# A nanobody against a helical face of an LprI-domain protein

Recognising a helical surface that mixes oily and charged side chains poses a chemical problem: the binder must cover the hydrocarbon without stranding a polar group away from water. The target here, the lysozyme inhibitor LprI N-terminal domain-containing protein of Ralstonia insidiosa, offered such a surface to a 119-residue nanobody. All structures and outcomes were model predictions, and experiments might show different effects on binding.

Target sequence: MKEVWERNRLPTTTAQPAQQPSIDPWTAELARQADARIARQNAEAQTQQATIQRRSLNAGRCAELANDRNIITEWLRTAGSDADRARFRVLMQVNQSDLVRYGC

Starting nanobody, numbered sequentially along the chain like the target: QVQLQESGGGLVQAGGSLRLSCAASGITFSKSLAAWYRQTPGKQRERIAIIYPRIPPEYVDSVKGRFTISRDDAKNTMYLQMNSLIPEDTAVYYCNLQGLLGGGLQEFWGRGTQVTVSS

Co-folded model of the target and the binder:
């Protein structure tokens, strides 16, 4: 049997014979609620682990995108025409889109 | 040191084609801004095509549809495919490259290659 419960405000369990042929509805409902809580916790942990793994996989890509951003910034600073500046701003937009895509 | 070497120029009849190459050493095209310029005697050097990382290249109107800039990152070489050549394309063609080297932005030029288009 489960430990004392003070979560999910259901009535306090009255003492039942330790040997019972079937589980009363109150105890069965608490077991379902506990199972659902565990399932949510496991799903959250799986999501967390997937996020960590994705960030590790993308770390090299994120460093490359940061380096590219520095290069584009220097081209913007030194551009000799409005046409070139416009093209470099498009490059910066592409870089920013990639940073978002890879979770940088 | 950085060197840019153009090749593929020469004499060609109007309507003909040439492919120019610019091989680089000491710096890479894939992270650089690269361009072709041309110059005729008595005129200022004109940028005719430019290739950027990640976005489409651009051309001056006089060569659009006839010239194509490209690069091969494995060979560290830039190209200019020149089709439907006309006598007005006669010039010295230069490759140009801007990139980060030694912590700063630097610009490099090739020595140029002559293209002569006869009528």
């Amino acid at each position: 049997m489960k430990e004392v419960w003070e979560r999910n405000r259901l009535p306090t369990t009255t003492a039942q014979p330790a040997q019972q042929p079937s589980i009363d509805p109150w105890t069965a409902e608490l077991a379902r609620q506990a199972d659902a809580r565990i399932a949510r916790q496991n799903a959250e942990a799986q999501t967390q682990q997937a996020t960590i793994q994705r960030r590790s996989l993308n770390a090299g890509r994120c460093a490359e995108l940061a380096n590219d951003r520095n290069i584009i910034t220097e081209w913007l600073r030194t551009a000799g025409s409005d046409a070139d500046r416009a093209r470099f701003r498009v490059l910066m937009q592409v870089n920013q889109s990639d940073l978002v895509r890879y979770g940088c | 040191q950085v060197q840019l070497q153009e090749s593929g120029g020469g004499l060609v009849q109007a309507g003909g084609s040439l492919r120019l190459s610019c091989a680089a050493s000491g710096i890479t095209f894939s992270k650089s801004l690269a361009a072709w310029y041309r110059q005729t005697p008595g005129k200022q050097r004109e940028r005719i095509a430019i290739i950027y990382p990640r976005i489409p290249p651009e051309y001056v109107d006089s060569v659009k549809g006839r010239f194509t800039i490209s690069r091969d990152d494995a060979k560290n070489t830039m190209y200019l495919q020149m089709n439907s050549l006309i006598p007005e394309d006669t010039a010295v063609y230069y490759c140009n490259l801007q990139g980060l080297l030694g912590g700063g932005l630097q610009e490099f030029w090739g020595r140029g290659t002559q293209v002569t288009v006869s009528s």

The target's Ile71, Trp75, Phe88 and Leu91 formed a hydrophobic patch, covered by the binder's Leu33 in CDR1, Tyr52, Pro53 and Ile55 in CDR2, and Leu100 and Leu105 in CDR3. Around it, salt bridges joined binder Lys31 to target Glu64 and Asp68, binder Arg47 to target Asp84, binder Arg54 to target Asp98, and binder Glu58 to target Arg87. Each variant was made from the running best, initially the starting nanobody.

## Leu33Val, Glu58Pro and Leu105Phe

With valine in place of Leu33, proline in place of Glu58 and phenylalanine in place of Leu105, the complex showed impaired predicted binding. No reliable pose emerged. Proline could not reproduce Glu58's salt bridge to target Arg87, a plausible cost, though the mutations were not separated.

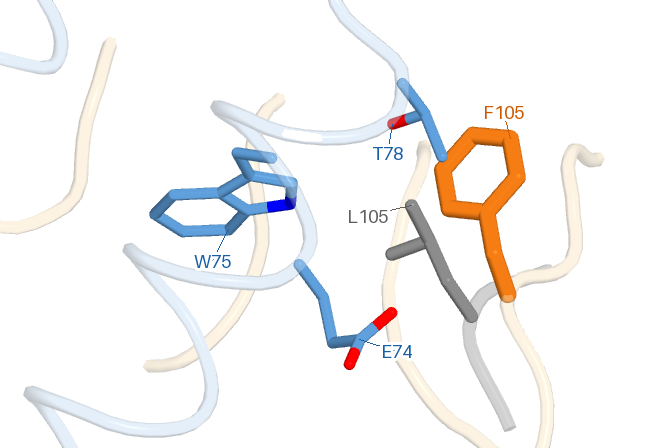
Leu105Phe overlaid on the earlier pose near target Glu74, Trp75 and Thr78, with the old side chain gray, the new one orange and the target's residues blue. Here and below, any dashes link polar atoms that lie close in one sampled model; the description keeps to bonds found in a majority of the models.

## Leu33His, Tyr52Trp and Ile55Arg

The variant with histidine in place of Leu33, tryptophan in place of Tyr52 and arginine in place of Ile55 was expected to bind less tightly than the running best. Its placement was uncertain. Ile55 had rested against target Arg87 and Leu91, so arginine there may have brought like charges together.

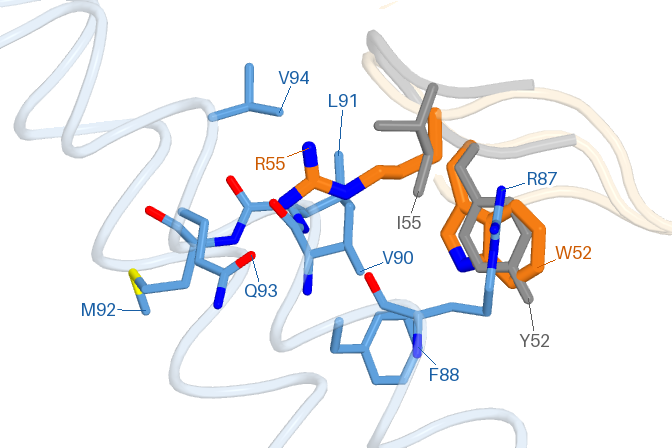
Tyr52Trp and Ile55Arg overlaid on the earlier pose near target Arg87, Phe88 and Leu91.

## Gln98Phe

Phenylalanine in place of Gln98 was flagged in the prediction as probably looser than the running best. This CDR3 glutamine had only grazed target Trp75. The variant found no dependable pose, suggesting that a nearby indole was not enough to make room for a second ring.

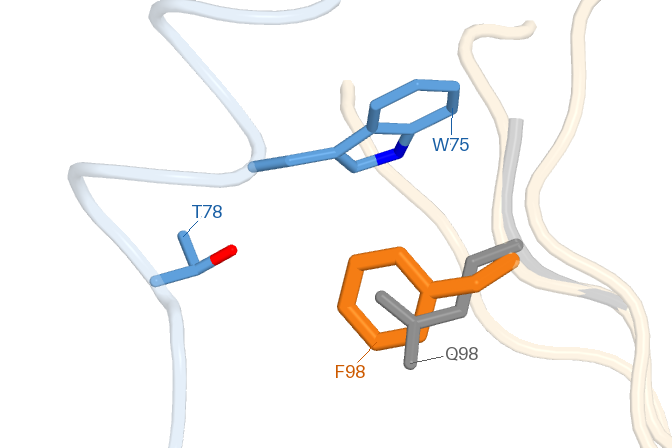
Gln98Phe overlaid on the earlier pose near target Trp75 and Thr78.

## Tyr52Ile, Glu58Gln and Leu100Val

Isoleucine in place of Tyr52, glutamine in place of Glu58 and valine in place of Leu100 impaired modelled binding. The pose was unresolved. Together they removed a ring lying on target Phe88, neutralised the partner of target Arg87 and shortened the chain reaching target Ile71.

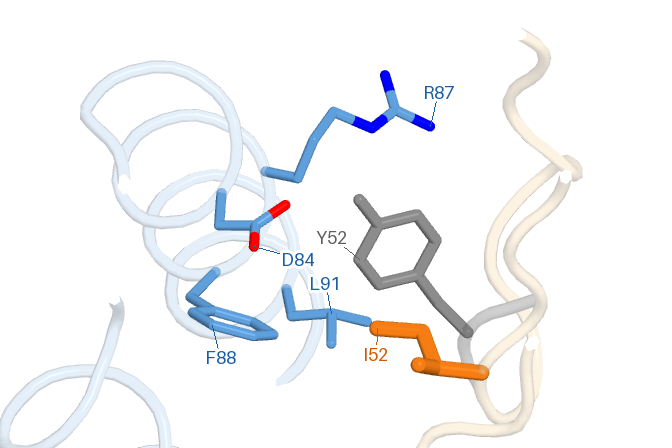
Tyr52Ile overlaid on the earlier pose near target Asp84, Arg87, Phe88 and Leu91.

## Lys31Ile and Tyr52Arg

The variant with isoleucine in place of Lys31 and arginine in place of Tyr52 was predicted to bind less tightly, and could not be placed reliably. Isoleucine had no charge to offer target Glu64 and Asp68, while arginine may have been repelled by target Arg87.

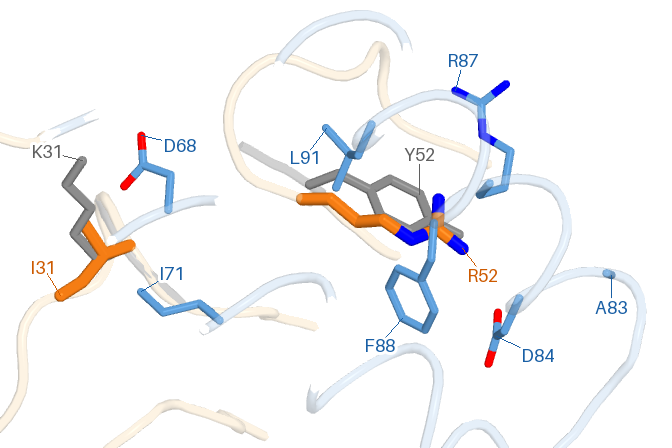
Tyr52Arg and Lys31Ile overlaid on the earlier pose near target Asp68, Asp84, Arg87 and Phe88.

## Tyr52Phe

Phenylalanine in place of Tyr52 registered in the model as probably tighter, and became the running best. The ring still lay against target Arg87 and Phe88, although contact with target Leu91 lapsed. Since only a hydroxyl had been removed, that group may have been giving up water without gaining a good partner.

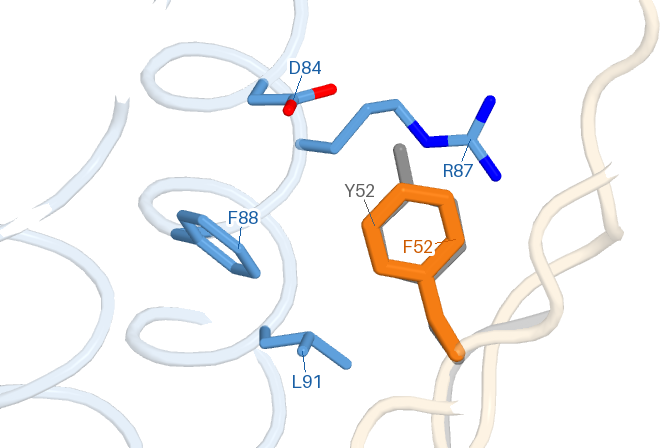
Tyr52Phe beside target Asp84, Arg87, Phe88 and Leu91.

## Pro53Ala

With alanine in place of Pro53, the complex showed greatly impaired predicted binding. Proline had pressed against target Trp75, and without it no trustworthy pose remained. Its ring probably supplied both a surface for the indole and a restraint on CDR2.

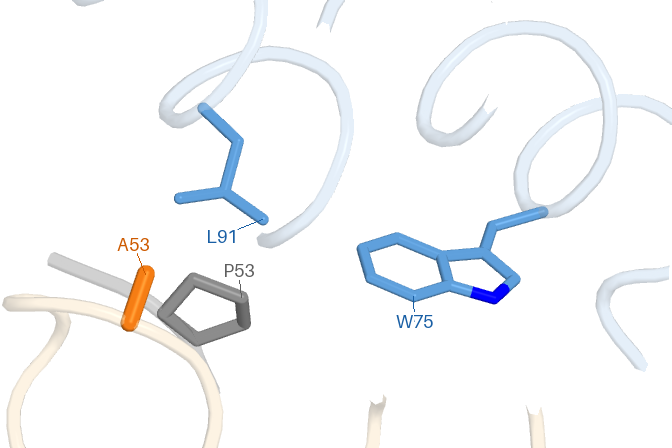
Pro53Ala overlaid on the earlier pose near target Trp75 and Leu91.

## Gln98Asn and Leu100Gln

The variant with asparagine in place of Gln98 and glutamine in place of Leu100 was expected to bind more tightly, and was carried forward. Asn98 turned a glancing contact with target Trp75 into a hydrogen bond. Gln100 kept leucine's packing against target Ile71 and added a hydrogen bond to target Asn67. Binder Leu105 meanwhile exchanged target Thr78 for Ile71. Both amides apparently suited the patch's edge, but neither could be credited alone.

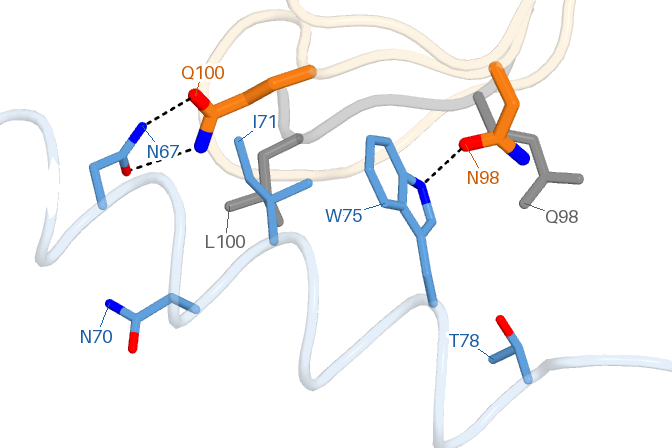
Leu100Gln and Gln98Asn beside target Asn67, Ile71 and Trp75.

## Leu33Met, Arg54Asn and Ile55Val

Methionine in place of Leu33, asparagine in place of Arg54 and valine in place of Ile55 were flagged as probably far looser in the prediction. No clear pose resulted. Arg54 had paired with target Asp98 while lying across target Leu91 and Val94, a double role for which short, neutral asparagine seemed ill suited.

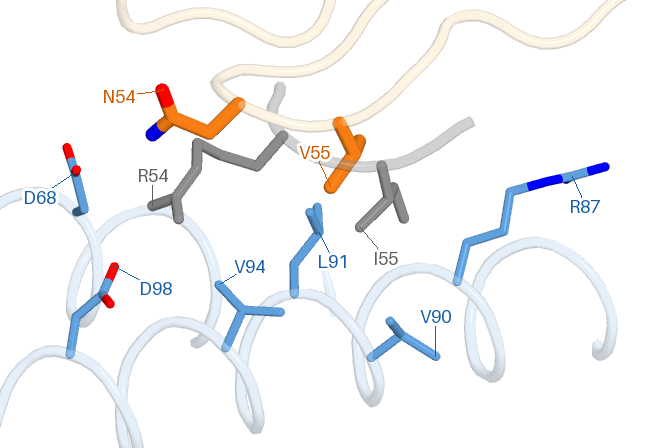
Ile55Val and Arg54Asn near target Arg87, Leu91, Val94 and Asp98.

## Leu33Val, Ile55Leu and Leu105Val

Valine in place of Leu33, leucine in place of Ile55 and valine in place of Leu105 improved modelled binding, giving a new running best. Each kept its partners on the target: Trp75 and Phe88 for Val33, Arg87 and Leu91 for Leu55, and Ile71, Glu74 and Trp75 for Val105. Binder Phe52 gained contact with target Asp84, while binder Pro56 lost a backbone hydrogen bond to target Arg87. These shifts did not clearly explain the gain. Val33, part of the first rejected variant, was evidently acceptable in this company.

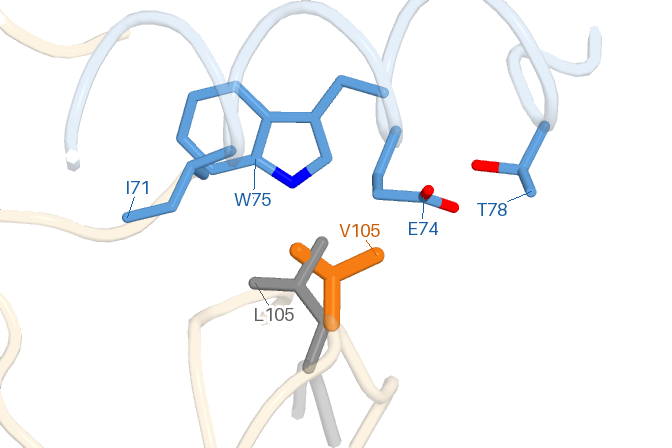
Leu105Val beside target Ile71, Glu74, Trp75 and Thr78.

## Phe52Leu and Gly99Trp

The variant with leucine in place of Phe52 and tryptophan in place of Gly99 was predicted to bind far less tightly, with no settled pose. Leucine lacked the flat face that had met target Arg87 and Phe88, and tryptophan may have crowded CDR3 where glycine had just brushed target Trp75.

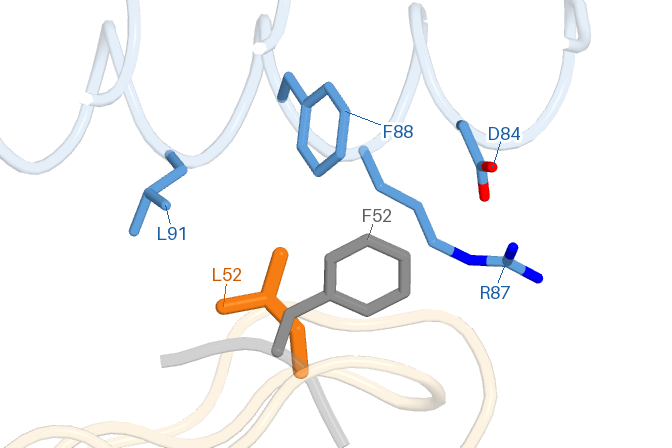
Phe52Leu near target Asp84, Arg87, Phe88 and Leu91.

## Phe52Glu, Pro53Met and Val105Ile

Glutamate in place of Phe52, methionine in place of Pro53 and isoleucine in place of Val105 registered in the model as probably much looser. Glu52 formed a salt bridge with target Arg87 but left target Phe88 and Asp84. Met53 spread from target Trp75 onto Asp68, Ile71, Ile72 and Leu91, while Ile105 lost target Ile71.

Elsewhere, binder Glu58 lost its own bridge to target Arg87, binder Arg47 came close to that like charge, and the hydrogen bonds from binder Asn98 and Gln100 disappeared. The new contacts seemed a poor exchange for the established polar network.

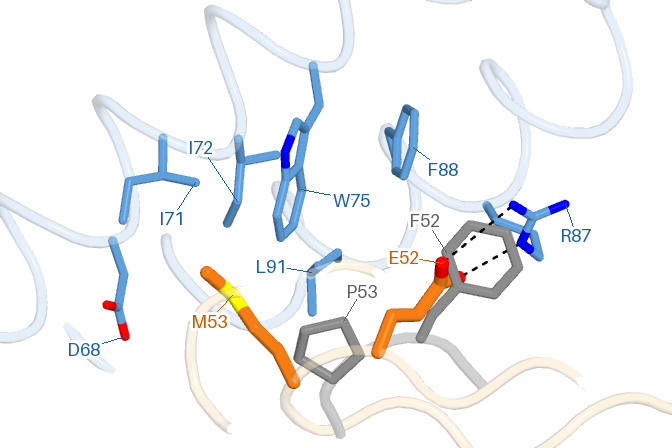
Pro53Met and Phe52Glu beside target Ile71, Trp75, Arg87, Phe88 and Leu91.

## Ser32Phe, Leu55Phe and Val105Ala

With phenylalanine in place of both Ser32 and Leu55, and alanine in place of Val105, the complex showed severely impaired predicted binding. The pose was indeterminate. The rings may have been too bulky beside target Trp75 and Leu91, or alanine too small to reach target Ile71.

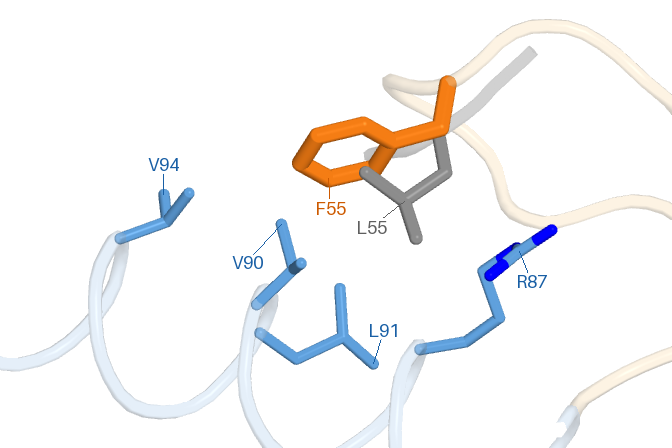
Leu55Phe overlaid on the earlier pose near target Arg87, Val90, Leu91 and Val94.

## Val33Leu, Phe52Glu and Gly99Val

The variant with leucine in place of Val33, glutamate in place of Phe52 and valine in place of Gly99 was expected to bind far less tightly. It could not be positioned with confidence. Leucine had served at position 33 before, so a carboxylate beside target Phe88 and Asp84, or the lost glycine, seemed the likelier cause.

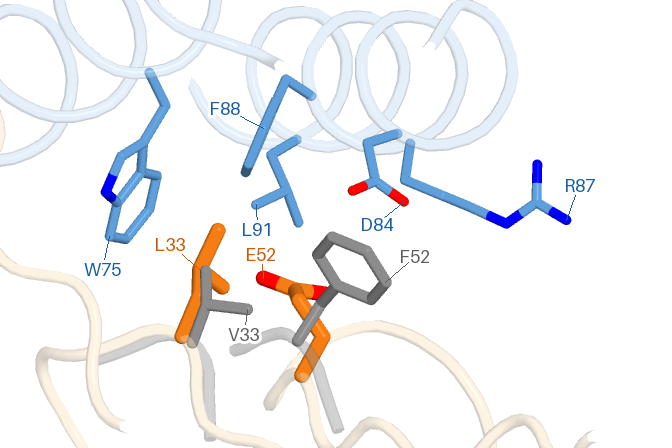
Phe52Glu and Val33Leu overlaid on the earlier pose near target Trp75, Asp84, Arg87 and Phe88.

## Lys31His and Asn98Arg

Histidine in place of Lys31 and arginine in place of Asn98 were flagged in the prediction as probably far looser. His31 still touched target Glu64 and hydrogen-bonded to target Asp68, but both salt bridges were gone, as expected of a largely neutral side chain. Arg98 merely skimmed target Trp75 and Phe88, forfeiting asparagine's hydrogen bond, and binder Phe52 lost target Asp84. Either polar loss could have mattered.

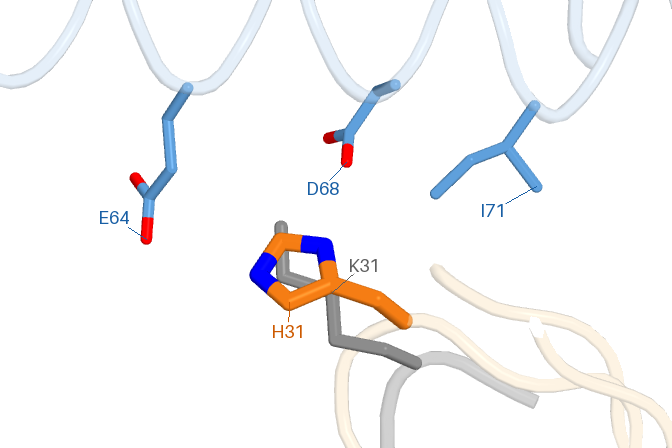
Lys31His beside target Glu64, Asp68 and Ile71.

## Val33Pro and Val105Pro

Proline in place of both Val33 and Val105 greatly impaired modelled binding and left no credible pose. Both valines had packed against target Trp75. Proline removes a backbone hydrogen-bond donor and restricts the chain, so it may have distorted the loops presenting them.

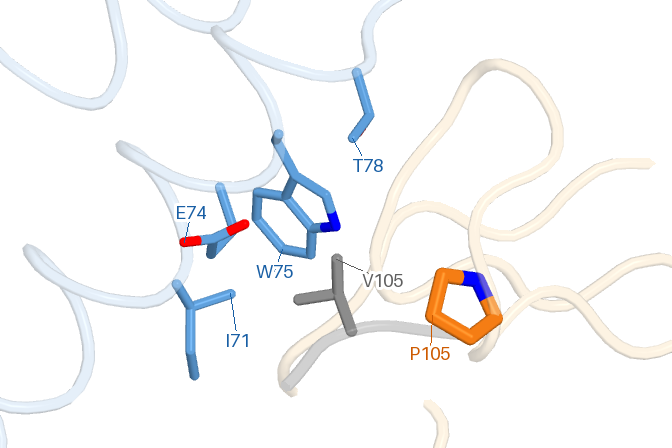
Val105Pro overlaid on the earlier pose near target Ile71, Glu74, Trp75 and Thr78.

## Val33Arg and Leu55Tyr

The variant with arginine in place of Val33 and tyrosine in place of Leu55 was predicted to bind much less tightly. No firm placement was found. Arginine presumably set a charge against nonpolar target Trp75 and Phe88, while tyrosine added bulk where leucine had fitted against target Arg87 and Leu91.

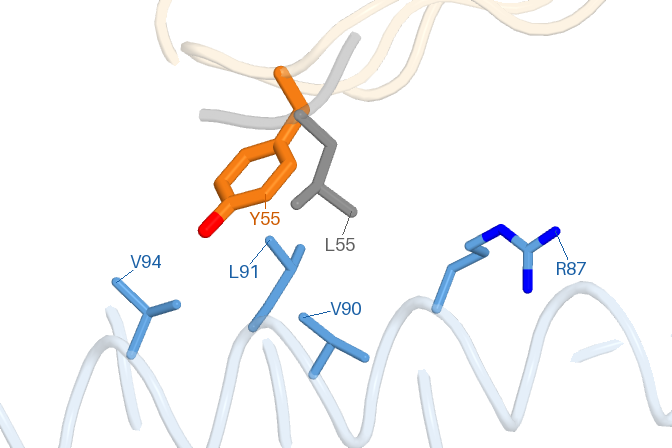
Leu55Tyr overlaid on the earlier pose near target Arg87, Val90, Leu91 and Val94.

## Gly102Ser

Serine in place of Gly102 registered in the model as probably far looser. Neither residue held a steady contact with the target, yet the pose shifted. Contacts therefore gave no explanation, though CDR3 may have needed a backbone conformation easier for glycine.

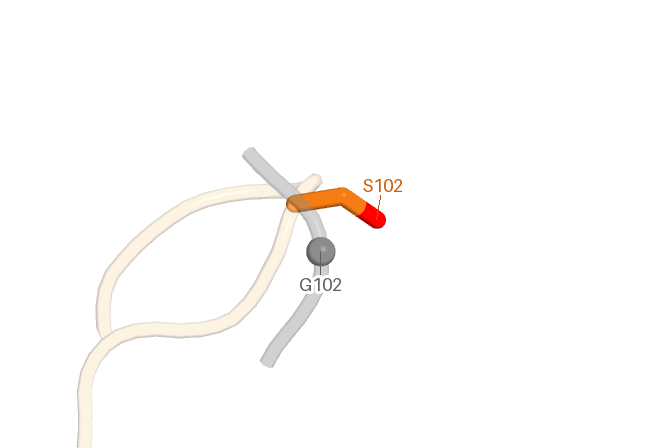
Gly102Ser, with the old binder overlaid on the new pose and no target residue near enough to draw.

## Phe52Tyr, Arg54Glu and Asn98Glu

With tyrosine in place of Phe52 and glutamate in place of both Arg54 and Asn98, the complex showed greatly impaired predicted binding. The pose was again unreliable. The less favoured hydroxyl returned, binder position 54 took the same charge as its partner, target Asp98, and a carboxylate replaced the amide beside target Trp75.

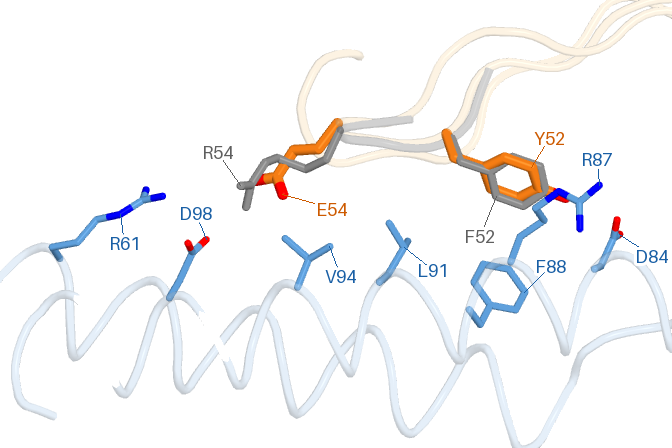
Phe52Tyr and Arg54Glu overlaid on the earlier pose near target Arg87, Phe88, Val94 and Asp98.

## The resulting nanobody and the demands of the site

The best design overall carried Val33, Phe52, Leu55, Asn98, Gln100 and Val105. It was predicted to bind far better than the start, although its modelled interface was only moderately confident.

Final sequence: QVQLQESGGGLVQAGGSLRLSCAASGITFSKSVAAWYRQTPGKQRERIAIIFPRLPPEYVDSVKGRFTISRDDAKNTMYLQMNSLIPEDTAVYYCNLNGQLGGGVQEFWGRGTQVTVSS

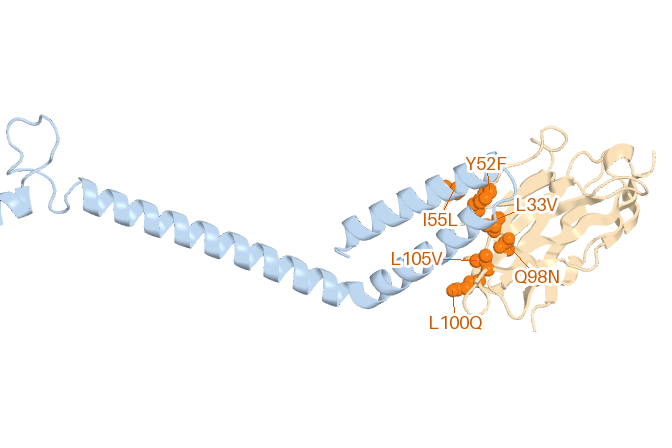
The whole final complex, with the target pale blue, the binder pale orange and the side chains that differ from the start as orange spheres.

The predictions favoured a compact nonpolar centre on the binder: phenylalanine at 52 against target Arg87 and Phe88, proline at 53 against target Trp75, and modest aliphatic chains at 33, 55 and 105. Beside it they favoured neutral amides at 98 and 100, hydrogen-bonded to target Trp75 and Asn67. At the rim, the binder kept Lys31 for target Glu64 and Asp68, Arg54 for target Asp98, Glu58 for target Arg87, and the untested Arg47 for target Asp84.

Single mutations gave the clearest guidance, favouring phenylalanine over tyrosine at 52, retention of Pro53 and Gly102, and no phenyl ring at 98. Less certainly, because the mutations came in groups, the predictions advised against charges at 33, 52 or 55, rings at 55 or 105, side chains added at Gly99, and giving up any of the rim's salt bridges.